# Tuning a nanobody against a DUF306 protein

The target is a DUF306 domain-containing protein from Alphaproteobacteria, or possibly one domain of it: MPVSHFTKMISWPARLVPVLLVALTACAGDETLSAYGAAGKTWRLSQIDGAPFSAAATLEFPAPGKIAGQAPCNAYRAESTAPYPWFDTTGLSSTRKVCPELLEETRFLEALQTMGEAEVTGDVLILRNGSGREMLFRADG

The starting binder is a 114-residue nanobody: QVQLVESGGGLVQAGGSLRLSCAASGSNFSENAMGWYRQAPGKQRELVAAIYDGESPYYADSVKGRFTLSRDNAKNTVYLQMNSLKPEDTAVYYCNVVLFRDYWGQGTQVTVSS

Backbone model:
Amino acid sequence: MPVSHFTKMISWPARLVPVLLVALTACAGDETLSAYGAAGKTWRLSQIDGAPFSAAATLEFPAPGKIAGQAPCNAYRAESTAPYPWFDTTGLSSTRKVCPELLEETRFLEALQTMGEAEVTGDVLILRNGSGREMLFRADG
Amino acid sequence: QVQLVESGGGLVQAGGSLRLSCAASGSNFSENAMGWYRQAPGKQRELVAAIYDGESPYYADSVKGRFTLSRDNAKNTVYLQMNSLKPEDTAVYYCNVVLFRDYWGQGTQVTVSS
């Protein structure tokens, strides 16, 4: 059994195969909102539940399965791996700074974490959930 | 349900001092911001001072240097020492915990006479 012969030849192609598989999975496997028009833009929150949002809040899609942004007081980031048109937020973390808009920040981050669906059309992004909540974002122009 | 009980308000002459306290019950608050808001007649409620445990306190510019926020986690209590009081500080003062943003105490009236 020439195990050493196969091991040497297979190990070189095996390194290329894992790299190729990871690259194909990363490129072909992005089914999240970032692949459907959300990436490359800064989304500014305009409304929650039809009412104008009175503080500054942003949402970005920096990589497949990732979201991040600036809440009114703090930077935040989270995982968001649901395939479009679904949306989820898990593992949200943020800095711990207090500012005058602290209550608005809490309202923004709470709403964001309840969202389960997304719709992107041009420079408008809408998040919705099954309890009738809605967040409307516009691309930062 | 969380209860917040404010105390320590009253009538004081300009330049005087008051100490407000807020006792919170019904949950452990050690990981949450606690603080004080105030609402003067005809004005919106504004943040006065708040602190996350283990962090430096935040103070509104209008009260910096005059007000000191402190926190006793063993008693779930936050204190606001208000020195050099001005008539503009007249308001109802409310305690709040960020985790329970929709829960407010009854408020305590602070009135500063000139």

The site combines a loop and a neighboring helix on the target. The loop presents Arg96, Val98 and Pro100, which meet the binder's CDR2 and framework Leu47. The helix presents Leu102, Leu103, Thr106 and Glu110, which meet CDR3 and framework residues Tyr37 and Trp104. Numbering runs sequentially along each chain and follows no antibody scheme.

All the structures and outcomes here are predicted, and none has been measured. Each round modifies the baseline, meaning the best design so far, and is compared with it.

## Round 1: p.Tyr52Asp

The substitution p.Tyr52Asp in the binder is expected to lower affinity for the target sharply. In the baseline, this CDR2 tyrosine rests against target Arg96 and Val98. With aspartate, the model cannot place the binder reliably.

An acid beside an arginine sounds attractive, but aspartate probably cannot replace the broad surface that covers the valine and the arginine's hydrocarbon stem. The baseline keeps Tyr52.

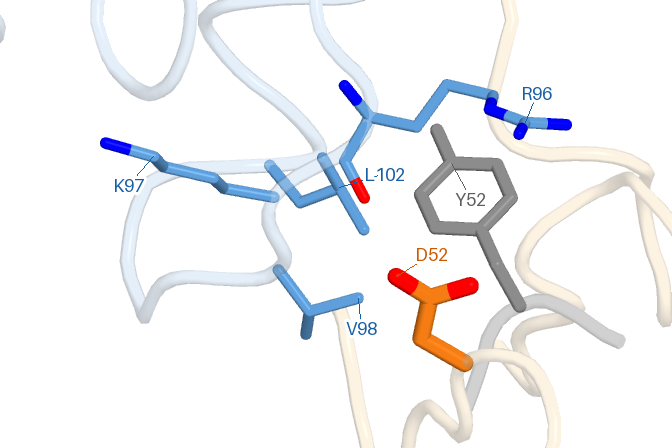
The p.Tyr52Asp substitution near target Arg96, Lys97, Val98 and Leu102, with the old side chain in gray, the new one in orange and the target in blue. The close-ups each come from a single predicted structure, whose polar contacts are dashed; only those that persist from model to model count as bonds in the text.

## Round 2: p.Glu31Asp + p.Leu99Arg

For p.Glu31Asp + p.Leu99Arg, the model expects binding to rise. Binder position 31, in CDR1, only grazes target Arg96 with either acid. In CDR3, Leu99 has no consistent partner, and its arginine replacement just brushes target Thr106.

Such faint contacts do not explain the gain, and neither substitution can be credited alone. Both enter the baseline.

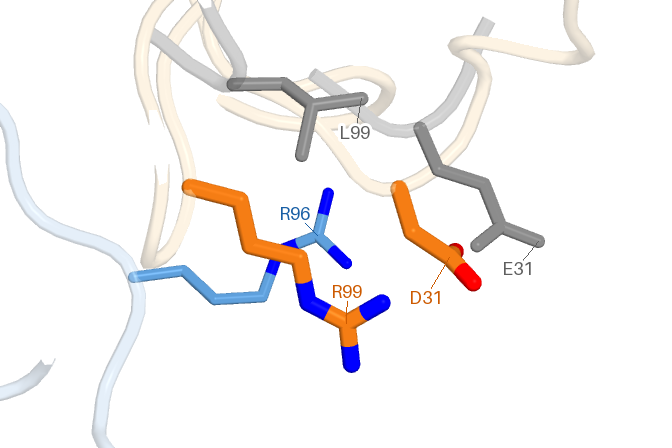
The p.Glu31Asp + p.Leu99Arg substitutions, shown with target Arg96.

## Round 3: p.Ile51Leu + p.Tyr52Ser

Variant p.Ile51Leu + p.Tyr52Ser has far lower predicted affinity than the baseline. Binder Ile51 is only in glancing contact with target Val98, whereas Tyr52 lies across target Arg96, Lys97 and Val98. The variant has no dependable binding position.

The change at 51 may contribute, but the result echoes round 1: a small polar residue at 52 probably leaves too little to pack against the loop. Neither substitution is kept.

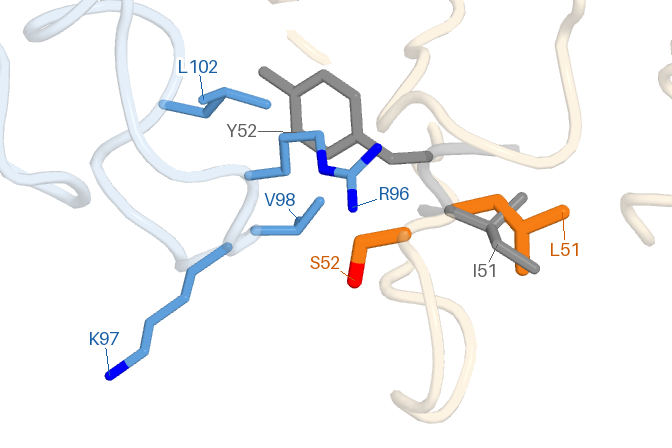
The p.Ile51Leu + p.Tyr52Ser substitutions near target Arg96, Lys97, Val98 and Leu102.

## Round 4: p.Asp102Ser

With p.Asp102Ser, the binder appears in the model to bind the target much more tightly. This CDR3 position does little directly: aspartate skims target Leu103 and Thr106, and serine skims only Thr106.

The new contacts form nearby. Binder Arg99 now hydrogen-bonds to both the backbone and the side chain of target Ser94, and binder Phe100 settles against target Ser93. Removing a negative charge near a helix that carries Glu110 may let CDR3 sit more favorably. Ser102 joins the baseline.

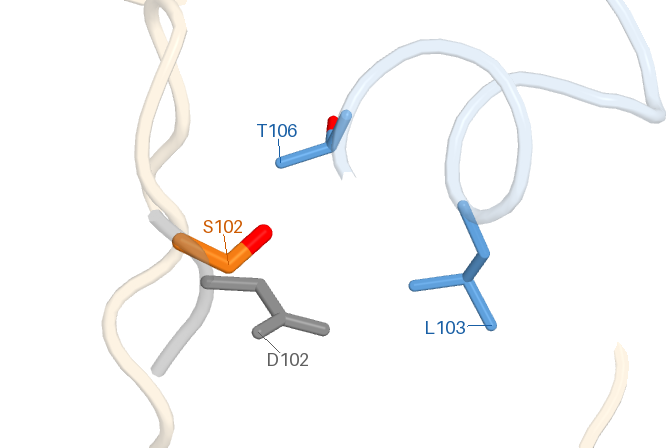
The p.Asp102Ser substitution beside target Leu103 and Thr106.

## Round 5: p.Arg99Gly

The substitution p.Arg99Gly is expected to lower affinity for the target. Binder Arg99's hydrogen bonds to target Ser94 disappear, leaving a glycine that hardly reaches target Thr106. Binder Phe100 picks up a contact with target Gln113, which apparently does not compensate.

Because this substitution comes alone, it is direct evidence that the model values the arginine, probably for its long reach and hydrogen-bond donors. Arg99 stays.

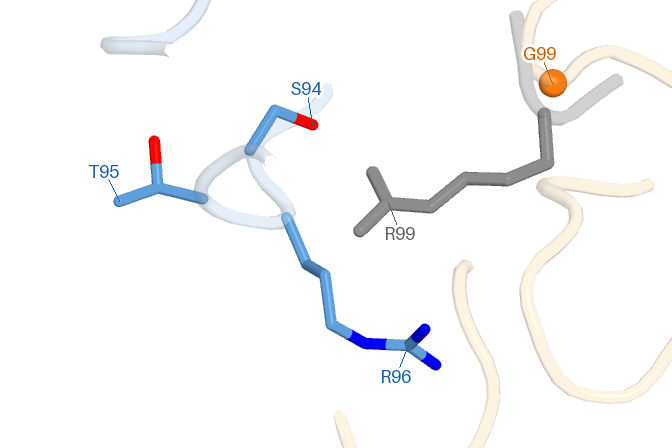
The p.Arg99Gly substitution near target Ser94, Thr95 and Arg96.

## Round 6: p.Phe29Ile + p.Val98Leu

For p.Phe29Ile + p.Val98Leu, the model expects binding to rise. Binder position 29, in CDR1, makes no lasting target contact before or after. In CDR3, binder Val98 touches target Leu102 and Thr106, and the longer leucine also reaches target Leu103.

Elsewhere, binder Tyr37 gains a hydrogen bond to the backbone of target Leu103, Arg99 leans on target Arg96, and the Phe100 backbone hydrogen-bonds to target Gln113. A better fit on the helix's hydrophobic face is a plausible cause, though an indirect effect of Ile29 cannot be excluded. Both substitutions carry forward.

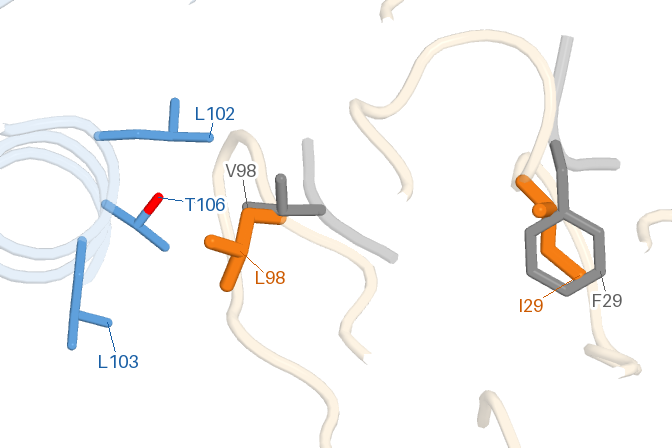
The p.Phe29Ile + p.Val98Leu substitutions, shown with target Leu102, Leu103 and Thr106.

## Round 7: p.Leu98Trp + p.Phe100Tyr

Variant p.Leu98Trp + p.Phe100Tyr has lower predicted affinity than the baseline. At binder position 98, tryptophan gives up target Leu102 and Leu103 and lies along Thr106, Leu109 and Glu110. At binder position 100, tyrosine keeps the contacts with target Leu92, Ser93, Ser94 and Gln113 and adds a hydrogen bond to the Ser94 backbone, but loses Leu109.

Binder Asp31 gains a salt bridge to target Arg96, and the Ser102 backbone bonds to target Glu110 as Arg101 leaves it. The new polar contacts seem not to repay the lost packing on the target's leucines. The baseline stands.

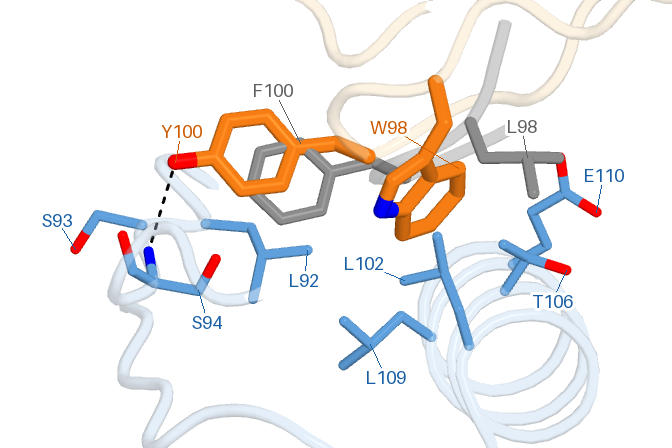
The p.Leu98Trp + p.Phe100Tyr substitutions among target Leu92, Ser93, Ser94, Leu102, Thr106, Leu109 and Glu110.

## Round 8: p.Arg99Lys + p.Arg101Ser

With p.Arg99Lys + p.Arg101Ser, the binder appears in the model to bind far less tightly. In the baseline, binder Arg99 engages target Ser94 and Arg96, while Arg101 rests on target Glu110. The variant finds no convincing arrangement on the target.

Lysine keeps the charge but lacks arginine's flat, branched hydrogen-bonding tip, and serine removes a positive charge beside a glutamate. Either could matter. Both arginines remain.

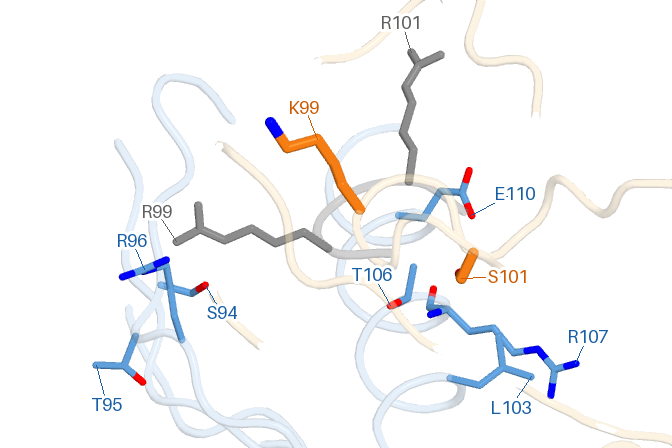
The p.Arg99Lys + p.Arg101Ser variant laid onto the baseline's pose, with target Ser94, Thr95, Arg96, Leu103, Thr106, Arg107 and Glu110.

## Round 9: p.Tyr52Leu + p.Arg101Val

The pair p.Tyr52Leu + p.Arg101Val is expected to leave affinity for the target roughly intact. Binder Leu52 holds on to target Arg96 but lets go of Lys97 and Val98. Binder Val101 only brushes target Thr106 and Glu110, where arginine packed against the glutamate.

Other binder residues adjust. Asp31 forms a salt bridge with target Arg96, Leu47 reaches target Leu102, and the Arg99 backbone bonds to target Thr106. Meanwhile, Ala50 loses target Val98 and Arg99 loses target Arg96.

These trades may cancel out. The result suggests that a sizable hydrophobic residue can serve at 52 and that Arg101 is replaceable. With no clear gain, the baseline is unchanged.

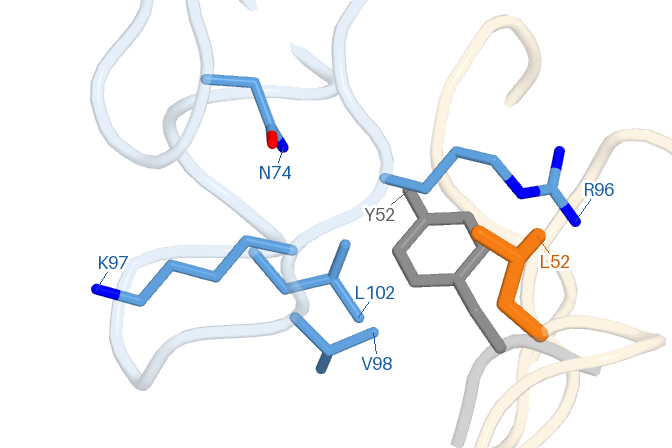
The p.Tyr52Leu substitution near target Asn74, Arg96, Lys97, Val98 and Leu102.

## Round 10: p.Arg99Tyr + p.Phe100Ser

For p.Arg99Tyr + p.Phe100Ser, the model expects binding to fall steeply. Binder Arg99 supplies the hydrogen bonds to target Ser94, and Phe100 spans loop and helix, packing on target Leu92, Ser93, Ser94 and Leu109. With both replaced, no trustworthy complex emerges.

Serine is probably too small to cover that surface, and tyrosine is a poor mimic of arginine, but their effects cannot be separated. Neither is adopted.

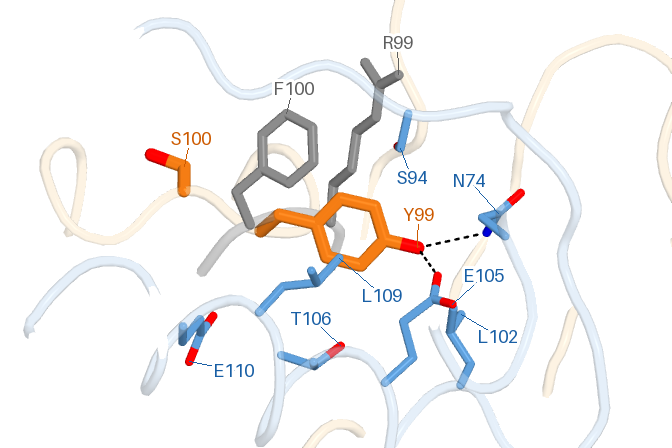
The p.Arg99Tyr + p.Phe100Ser substitutions, shown with target Asn74, Ser94, Leu102, Glu105, Thr106, Leu109 and Glu110.

## Round 11: p.Tyr58Phe + p.Arg99Tyr

Variant p.Tyr58Phe + p.Arg99Tyr has much lower predicted affinity than the baseline. In the binder's CDR2, Phe58 packs on target Val98 and Pro100 just as tyrosine does. Binder Tyr99, however, loses the arginine's contacts with target Ser94 and Arg96 and finds no stable partner, while Phe100 slips off target Leu109.

The lost contacts point to position 99 as the likelier cause, although Phe58 is not tested alone. The baseline holds.

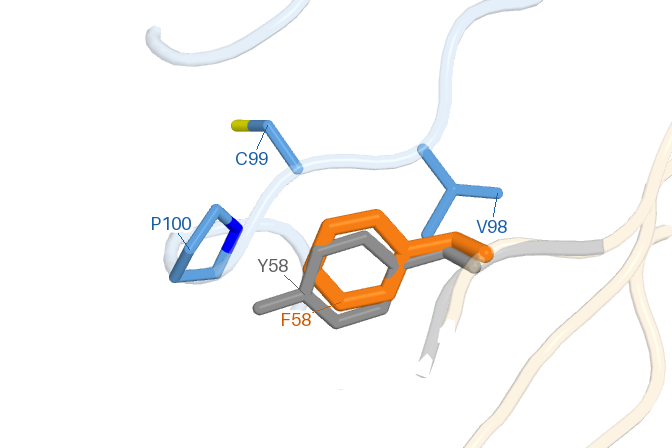
The p.Tyr58Phe substitution beside target Val98, Cys99 and Pro100.

## Round 12: p.Leu98Tyr + p.Arg101Met

With p.Leu98Tyr + p.Arg101Met, the binder appears in the model to bind less tightly. Binder Tyr98 retains target Leu102 and Thr106 and hydrogen-bonds to Glu105, but loses Leu103. Binder Met101 packs on target Glu110 as arginine does, and the Ser102 backbone gains a bond to that glutamate.

The hydrogen bonds from binder Tyr37 to target Leu103 and from binder Phe100 to target Gln113 both vanish. As in round 7, an aromatic ring at 98 may be too bulky to seat properly on the helix. The pair is dropped.

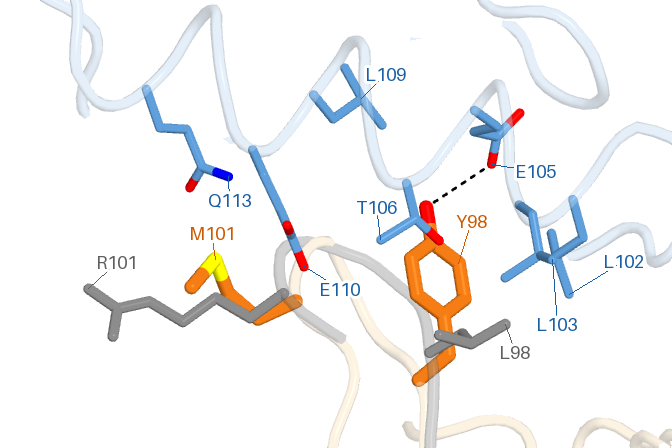
The p.Leu98Tyr + p.Arg101Met substitutions along target Leu102, Leu103, Glu105, Thr106, Leu109, Glu110 and Gln113.

## Round 13: p.Glu55Gln + p.Arg99Glu

The pair p.Glu55Gln + p.Arg99Glu is expected to lower affinity for the target greatly. In CDR2, binder Glu55 forms a salt bridge with target Arg96, which neutral glutamine trades for a hydrogen bond to that residue's backbone. Binder Glu99 keeps none of the arginine's contacts.

Target Arg96 might seem to invite an acid at 99, yet no pairing forms. Losing both the salt bridge and the bonds to target Ser94 probably accounts for the drop. Neither substitution carries forward.

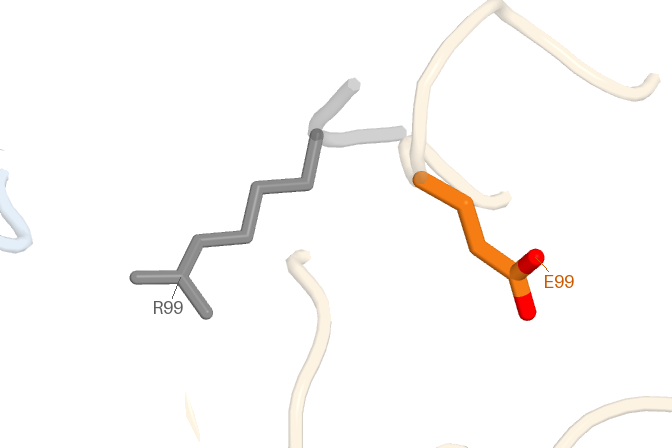
The p.Arg99Glu substitution, with the baseline binder laid onto the variant's pose and no target residue close enough to draw.

## Round 14: p.Tyr52Trp + p.Glu55Tyr

For p.Tyr52Trp + p.Glu55Tyr, the model expects binding to fall a long way. The binder docks differently. Its Trp52 leaves target Arg96, Lys97 and Val98 for Leu102, while Tyr55 packs on target Arg96 and Val98 in place of the salt bridge.

The added bulk in CDR2 may not fit the original arrangement, and the lost charge could add to the cost. The baseline keeps Tyr52 and Glu55.

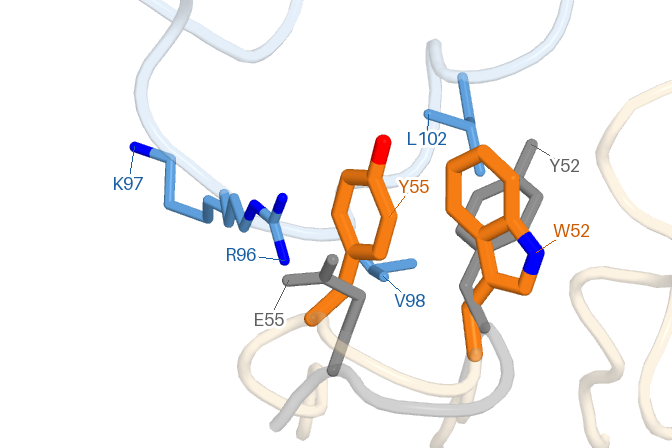
The p.Tyr52Trp + p.Glu55Tyr substitutions near target Arg96, Lys97, Val98 and Leu102, with the baseline binder laid onto the variant's pose.

## Round 15: p.Tyr58Trp + p.Ser102Asn

Variant p.Tyr58Trp + p.Ser102Asn has far lower predicted affinity than the baseline. Binder Tyr58 covers target Val98 and Pro100, while Ser102 sits at the fringe of target Thr106 and Glu110. The model cannot settle on a placement for the variant.

Both substitutions enlarge a side chain, so crowding is possible at either spot, but there are no reliable contacts to show which. Both are set aside.

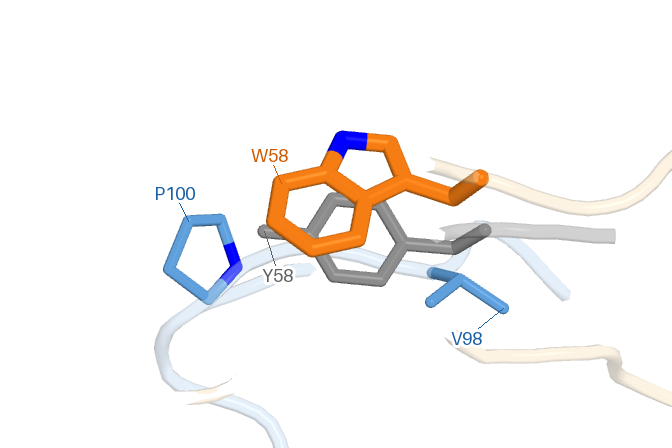
The p.Tyr58Trp substitution beside target Val98 and Pro100.

## Round 16: p.Arg99Ala + p.Phe100Arg

With p.Arg99Ala + p.Phe100Arg, the binder appears in the model to bind less tightly. Binder Ala99 loses target Ser94 and Arg96, and makes only a backbone hydrogen bond to target Thr106. Binder Arg100 packs on target Leu92 and bonds to its backbone, but gives up Ser93, Ser94, Leu109 and Gln113.

Binder Leu47 gains target Leu102, and Arg101 loses target Glu110. An arginine one position along evidently replaces neither the original's hydrogen bonds nor the ring's broad packing. The baseline stays.

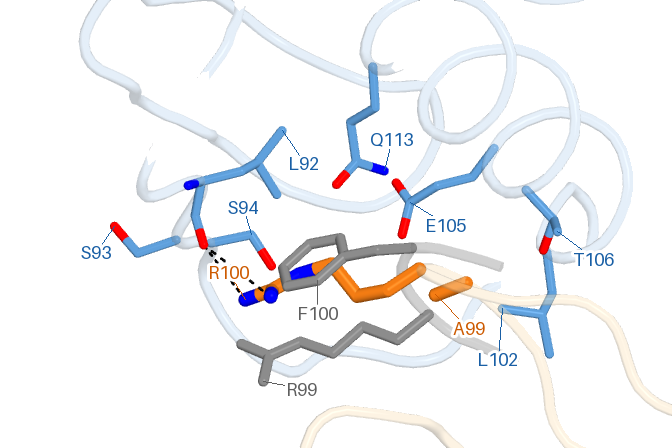
The p.Arg99Ala + p.Phe100Arg substitutions, shown with target Leu92, Ser93, Ser94, Leu102, Glu105, Thr106 and Gln113.

## The resulting design

The best design is the baseline from round 6, carrying p.Phe29Ile + p.Glu31Asp + p.Val98Leu + p.Leu99Arg + p.Asp102Ser. It is predicted to bind far better than the starting nanobody, and the model is confident in its interface.

Its sequence is: QVQLVESGGGLVQAGGSLRLSCAASGSNISDNAMGWYRQAPGKQRELVAAIYDGESPYYADSVKGRFTLSRDNAKNTVYLQMNSLKPEDTAVYYCNVLRFRSYWGQGTQVTVSS

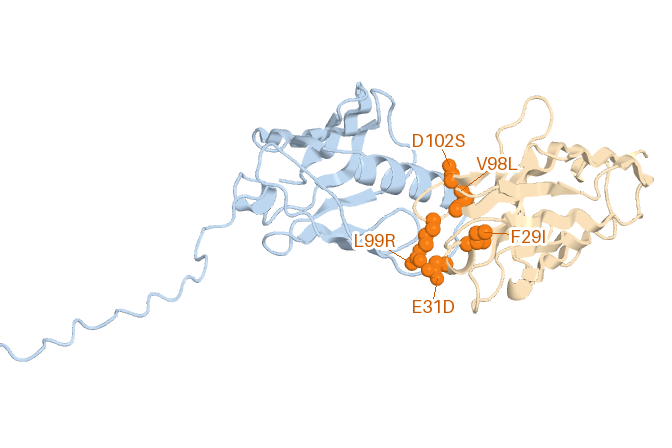
The whole final complex, with the target in pale blue, the binder in pale orange and the side chains that differ from the start as orange spheres.

## What this target wants from a binder

In CDR3, the predictions favor a medium aliphatic side chain at binder position 98, with leucine fitting against target Leu102, Leu103 and Thr106. They favor arginine at 99, hydrogen-bonding to target Ser94, and phenylalanine at 100, spanning target Leu92 to Ser94 and Leu109. Position 102 does best with small, neutral serine, while 101 looks more forgiving.

Along the target's Arg96 to Pro100 stretch, they favor keeping binder Tyr52, though leucine seems tolerated, along with Tyr58 for packing and Glu55 for its salt bridge to target Arg96. The binder's Asp53 backbone bonds to the same arginine, and its Ala50 and Leu47 cover target Val98 and Pro100. Framework Tyr37 and Trp104 hold target Leu103. Of these last five binder residues, none is varied here.

The predictions argue against small polar residues at binder position 52, aspartate at 102 and replacing Arg99. Variants with tryptophan at 52 or 58, or an aromatic ring at 98, also fare worse, though each carries a second substitution. Overall, the model favors side chains sized to the target's hydrophobic patches, and an extra hydrogen bond seldom appears to make up for lost packing.